Minibinder variants against the HigB toxin

The target is HigB from Bacteroidota, the mRNA-degrading endonuclease of the HigAB toxin-antitoxin module.

Target sequence: MKVHLIRKETIEIFARQNAQSRIAFDAWLAVLKYADWELPGDMQLTFPGADLLGRGSCRAVFNVAGNKYRLICKYVFGEKQVHLFVCWIGTHADYDKLCHAGAQYQVSNY

Starting minibinder sequence: SSEAQRAELRRLLREYEVADPAERERIFVDFVRVMERAYSELGDPERMYEYADELFVVIDITGSLARLRELVAEIARDI

Folding the sequences together gives this model.
């Protein structure tokens, strides 16, 4: 199934505020455009460093620009499309703070 | 049919009212799938994304039952 990204503007805002990240997020979006996923494990085939958070959260964490940035998305596998919601973007250090607080399962920058 | 999809949306709203957090996660998935089916049947599959963002916010972030009721009514009128 093709992947539809919801709240792509969150990525655009982050890239405008962090100009050095633009190329890396453009590359991530380009790879996502051709993704064809049937189950969550396929995300790790497309993005080998991706982390499936578990606990029924339906959340995945993607590495962007190597280990510089983390992108948390919520996924829904529909009948015809995978719906992928951008939940949070930050640096690796910001993500470590989330994990220390146990907040990675529910955080959203909305 | 649109009537069937409206009935499913209203059923999911009733389930949400009494759901714990884990059940609310399943209910969010079911809402997205009902919308996907409804707008696909109308021949306008992209239109669901006019509502998907706020549905995510309402269900997963704020938990606002009042706003969820309004959103379900808006979707039900649109489909």
């Amino acid at each position: 199934m093709k992947v539809h990204l919801i709240r792509k503007e969150t990525i655009e805002i982050f890239a405008r505020q962090n100009a050095q990240s633009r190329i890396a997020f453009d590359a991530w979006l380009a790879v996502l455009k051709y993704a064809d996923w049937e189950l969550p494990g396929d995300m790790q085939l497309t993005f080998p460093g991706a982390d499936l958070l578990g606990r029924g959260s339906c959340r995945a964490v993607f590495n962007v620009a190597g280990n510089k940035y983390r992108l948390i998305c919520k996924y829904v596998f529909g009948e015809k499309q995978v719906h992928l919601f951008v939940c949070w973007i930050g640096t690796h250090a910001d993500y470590d703070k989330l994990c220390h607080a146990g907040a990675q399962y529910q955080v959203s920058n909305y | 049919s649109s009537e069937a999809q409206r009935a499913e949306l209203r059923r999911l709203l009733r389930e949400y009212e009494v759901a714990d957090p884990a059940e609310r996660e399943r209910i969010f998935v079911d809402f997205v799938r009902v919308m996907e089916r409804a707008y696909s049947e109308l021949g306008d599959p992209e239109r669901m994304y006019e509502y998907a963002d706020e549905l995510f916010v309402v269900i997963d972030i704020t938990g606002s039952l009042a706003r969820l009721r309004e959103l379900v009514a808006e979707i039900a009128r649109d489909i």

Every structure and outcome here reflects how a prediction model sees the interface, and none comes from a lab measurement.

1. F56Y, in binder helix 3, is predicted to bind better than the starting sequence. Phe56 lies against the target's Lys74, Phe85, Cys87 and Tyr110, while Tyr56 keeps Phe85 and Cys87 and trades the others for Arg7. Binder Asp53 and Val57 lose their packing with target Arg7 and Tyr110, respectively. A ring with a polar tip may suit this spot, where a hydrophobic patch meets a charged side chain. This variant becomes the parent sequence, on which further swaps are made and judged.

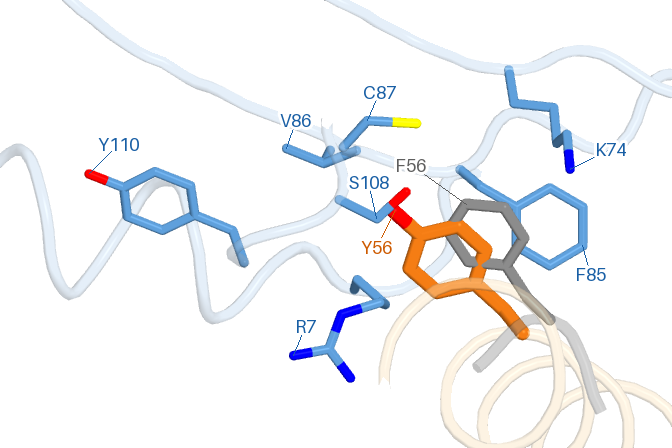
F56Y near target Arg7, Lys74, Phe85, Cys87 and Tyr110, with the old side chain in gray, the new one in orange and target residues in blue. In every panel, a dashed line is a polar contact in that particular model; the text counts only contacts that most of the models share.

2. V57E, the next position along helix 3, ranks about level with the parent sequence. Val57 only grazes target Arg7, whereas Glu57 forms a salt bridge with it. The pairing may repay little more than the cost of drawing both charges out of water. Val57 stays.

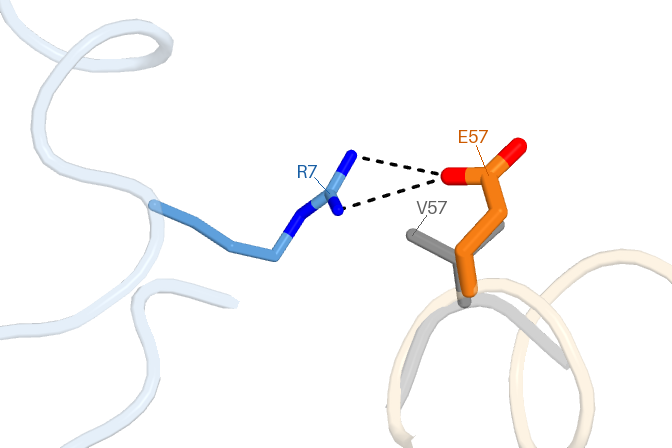
V57E beside target Arg7.

3. Y56V is expected to be a far weaker binder. Valine still touches target Phe85 and picks up Tyr110, but it gives up the tyrosine's contacts with Arg7 and Cys87. A short, branched side chain probably cannot cover this surface as a ring does, and new contacts from binder Tyr49 to target Ile6 and His83 do not compensate. Tyr56 is retained.

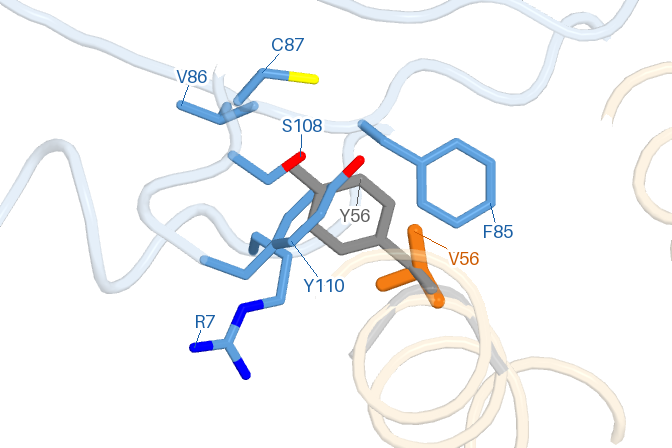
Y56V with target Arg7, Phe85, Cys87 and Tyr110.

4. With Y49Q, in helix 3, predicted affinity is lower. Tyr49 rests against target His4 and Gln81 and hydrogen-bonds to the latter. Gln49 stays against His4 and gains a hydrogen bond there, but no longer reaches Gln81. The contacts alone do not establish why this exchange is unfavorable, and the swap is dropped.

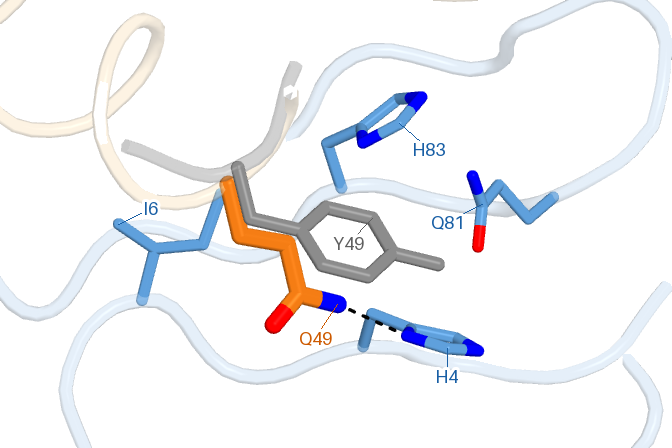
Y49Q among target His4, Ile6, Gln81 and His83.

5. D60Q, also in helix 3, ranks lower than the parent sequence. Asp60 forms a salt bridge with target Lys74, while the longer, neutral glutamine only brushes Lys74 and Ser108. Other contacts rearrange too, with binder Phe28 leaving target Val76 and binder Tyr56 leaving target Arg7. The loss of a direct polar link to Lys74 is a plausible cause. Asp60 stays.

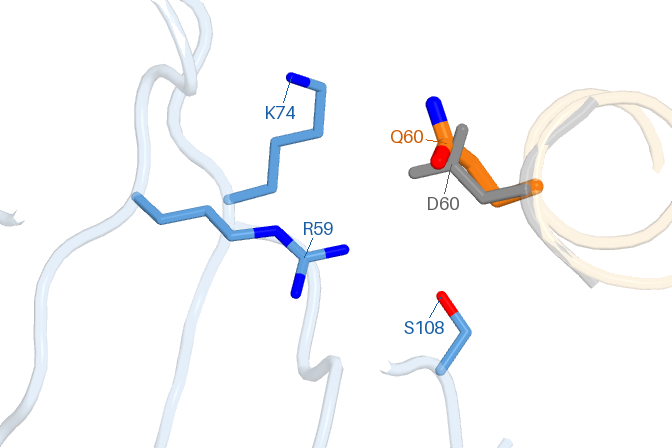
D60Q near target Arg59, Lys74 and Ser108.

6. Y49N is a poorer predicted binder. Like glutamine, asparagine sits against target His4 and hydrogen-bonds to it, while the tyrosine's contact with Gln81 disappears. Shortening the amide therefore changes neither the contact pattern nor the outcome, and the parent sequence is unchanged.

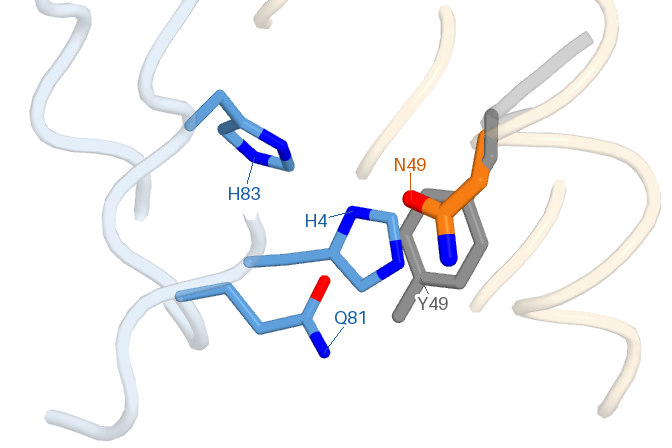
Y49N with target His4, Gln81 and His83.

7. Y49T is predicted to bind better. Threonine also gives up target Gln81 while touching and hydrogen-bonding to His4, and binder Ser40 loses its hold on target Lys80. Both amides make the same His4 contacts and rank lower, so the contacts do not explain the gain. Threonine's compact shape may simply fit more easily beside the histidine. Y49T joins F56Y in the parent sequence.

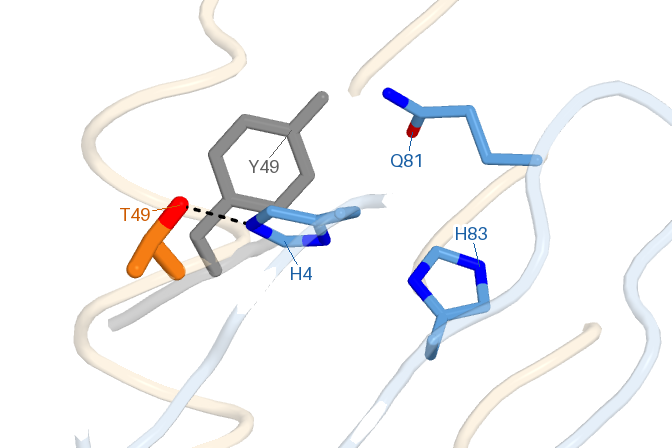
Y49T with target His4, Gln81 and His83.

8. D53E, in helix 3, leaves predicted affinity about the same. Both acids lie against target Ile6 and form a salt bridge with Arg7, and the longer glutamate also packs along that arginine. With the charge pair already present, the extra methylene seems to add little. The swap is not kept.

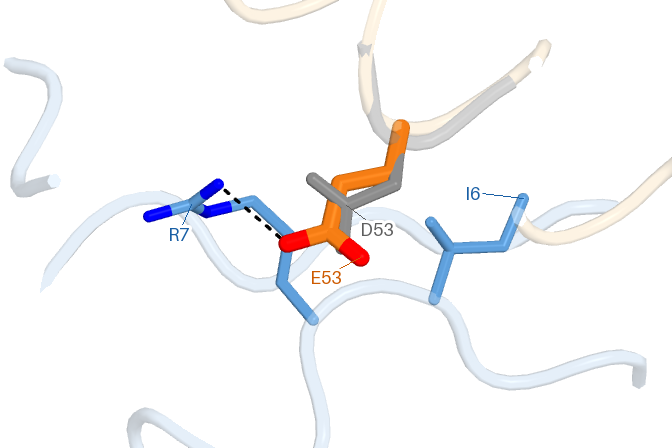
D53E beside target Ile6 and Arg7.

9. E36H, in binder helix 2, ranks far lower. Glu36 nestles against a target loop, hydrogen-bonding to the backbone of Glu79, Lys80 and Gln81, as well as to nearby His83. The histidine variant cannot be placed on the target with confidence, so its contacts are unknown. A carboxylate can accept hydrogen bonds from a run of backbone amides, an arrangement that an imidazole probably cannot reproduce. Glu36 remains.

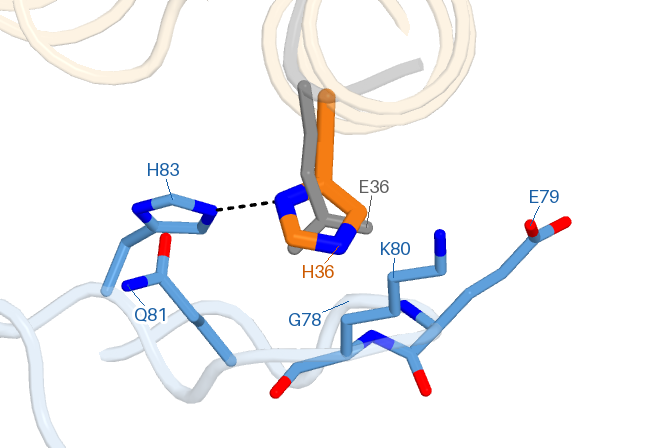
E36H at target Gly78, Glu79, Lys80, Gln81 and His83.

10. S40Y, further along helix 2, is predicted to bind about as well as the parent sequence. Ser40 hardly reaches target Lys80, whereas the tyrosine leans on it, and binder Glu36 gains packing with target Glu79. Covering a flexible loop lysine may be worth little. Ser40 stays.

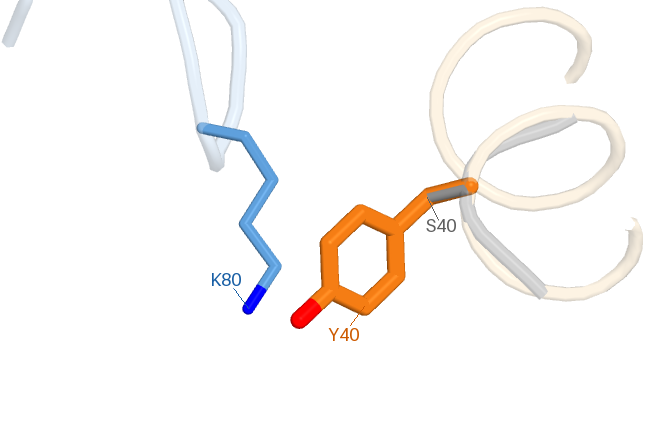
S40Y beside target Lys80.

11. R33L, in helix 2, is a much poorer predicted binder. Arg33 hydrogen-bonds to the backbone of target Phe77, which a leucine side chain cannot do, and Leu33 settles against Val76 instead. The binder shifts on the target: its Phe28 leaves target Lys74 and Val76 for Tyr110, and its Val32 also loses Val76. This suggests that the arginine helps hold the helix in register, and it is retained.

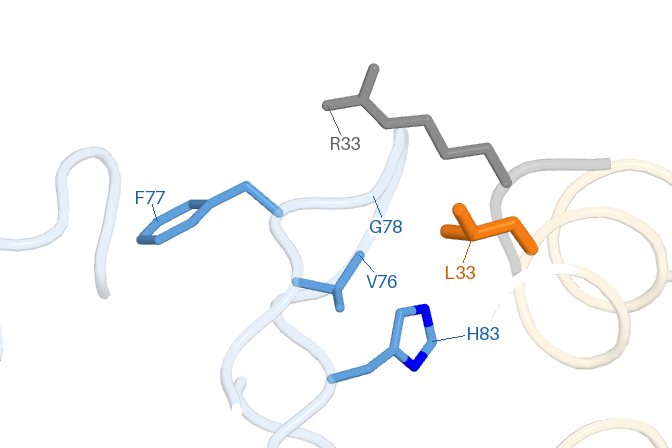
R33L near target Val76, Phe77, Gly78 and His83.

12. With F28E, in helix 2, predicted affinity is far lower. Phe28 covers Lys74, Val76 and Phe85 on the target's strands, and the model finds no reliable placement for the glutamate variant. Although Lys74 offers a possible charge partner, the site probably needs a nonpolar face over Val76 and Phe85, where burying an acid would be costly. Phe28 stays.

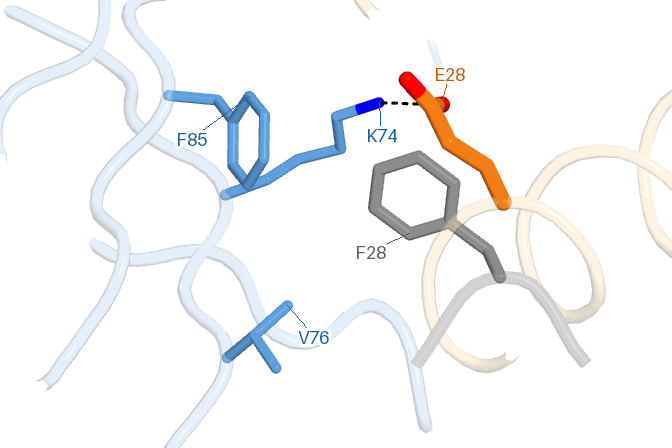
F28E with target Lys74, Val76 and Phe85.

13. V32Y, one turn along the same helix, is predicted to bind much worse. Tyrosine keeps the valine's contacts with target Val76 and His83 and adds Phe85. However, binder Phe28 loses Phe85, and binder Arg33 loses its hydrogen bond to the backbone of target Phe77, moving against Gly78 and Glu79. The large ring appears to crowd its neighbors out of useful positions. Val32 is kept.

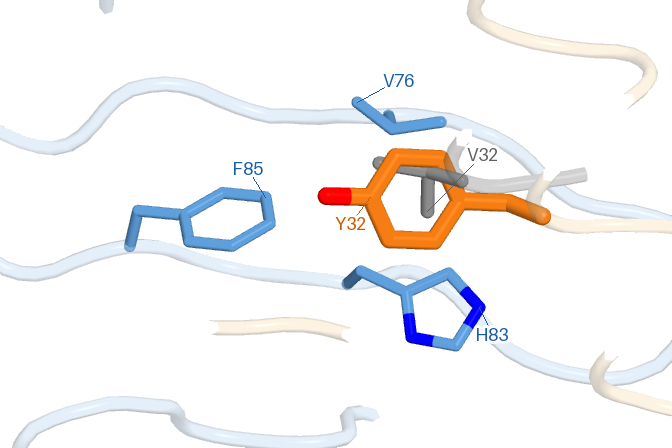
V32Y among target Val76, His83 and Phe85.

14. D53Y is expected to be a stronger binder. Tyr53 gives up the aspartate's salt bridge with target Arg7, but lies against Ile6, Arg7 and Tyr110 and hydrogen-bonds to the Tyr110 backbone. Binder Tyr56 exchanges target Arg7 for Ser108 and Tyr110, and binder Val32 gains target Phe85. Broader packing and the backbone bond probably outweigh the lost charge pair. D53Y is carried into the parent sequence.

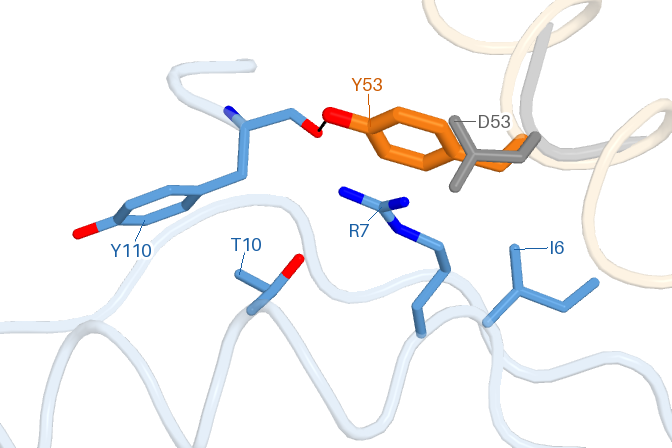
D53Y near target Ile6, Arg7, Thr10 and Tyr110.

15. V29A, in helix 2, ranks about the same as the parent sequence. Alanine touches target Val76 just as valine does, so the additional methyl groups seem dispensable here. Val29 remains.

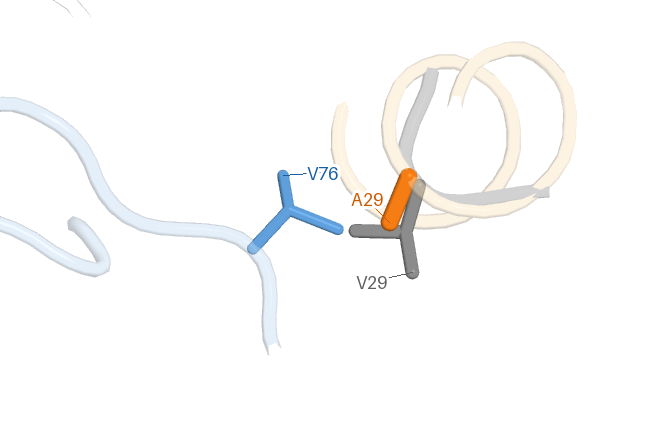
V29A beside target Val76.

16. With D60N, predicted affinity is essentially unchanged. The salt bridge to target Lys74 becomes a hydrogen bond, while binder Met48 gains target His4 and binder Tyr56 loses its packing with target Ser108. Set beside D60Q, this suggests that a well-placed polar contact matters more than the charge, although the two swaps are made on different parent sequences. Asp60 stays.

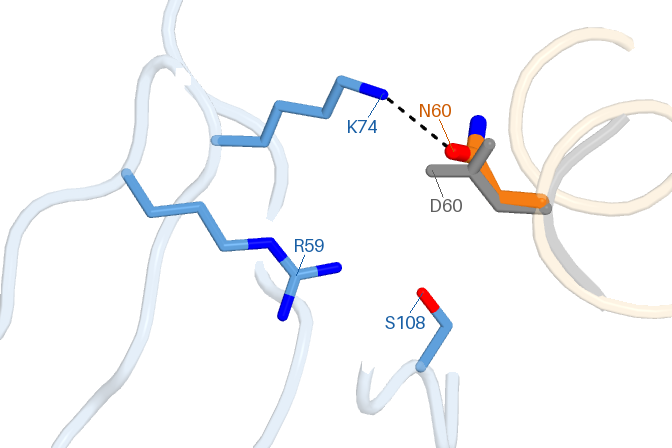
D60N near target Arg59, Lys74 and Ser108.

The best design overall is variant 14, F56Y+Y49T+D53Y. It is predicted to bind far better than the starting sequence, and its interface is modelled with confidence.

Final sequence: SSEAQRAELRRLLREYEVADPAERERIFVDFVRVMERAYSELGDPERMTEYAYELYVVIDITGSLARLRELVAEIARDI

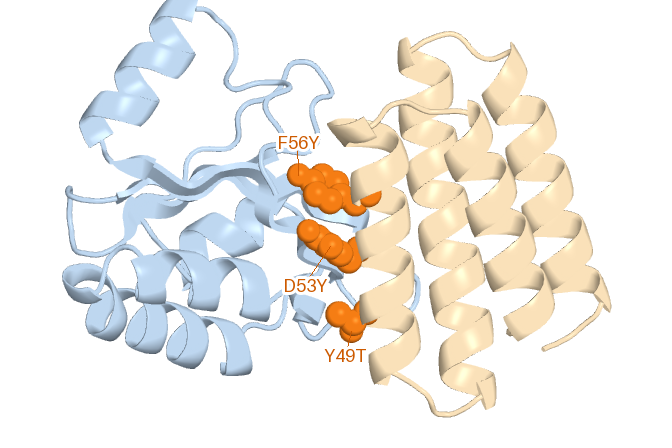
The final complex, with the target in pale blue, the binder in pale orange and the side chains of F56Y+Y49T+D53Y as orange spheres.

The predictions favor a binder that covers the target's strand surface around Val76, Phe85 and Cys87 with nonpolar side chains and secures the edges with hydrogen bonds. On binder helix 2, this means an aromatic Phe28 and a compact Val32, with Arg33 reaching the backbone of target Phe77 and Glu36 engaging the target loop from Glu79 to Gln81. Binder Glu25 and Arg37 form salt bridges with target Lys74 and Glu79, respectively, though no variant tests them.

On helix 3, the predictions prefer tyrosines at 53 and 56, threonine at 49 beside target His4, and a short polar partner for target Lys74 at 60, either aspartate or asparagine. Binder positions 29, 40 and 57 tolerate the swaps tried without benefiting from them. The changes to avoid for predicted affinity are an acid at 28, a bulky ring at 32, leucine at 33, histidine at 36 and valine at 56, and to a lesser degree an amide at 49 or glutamine at 60.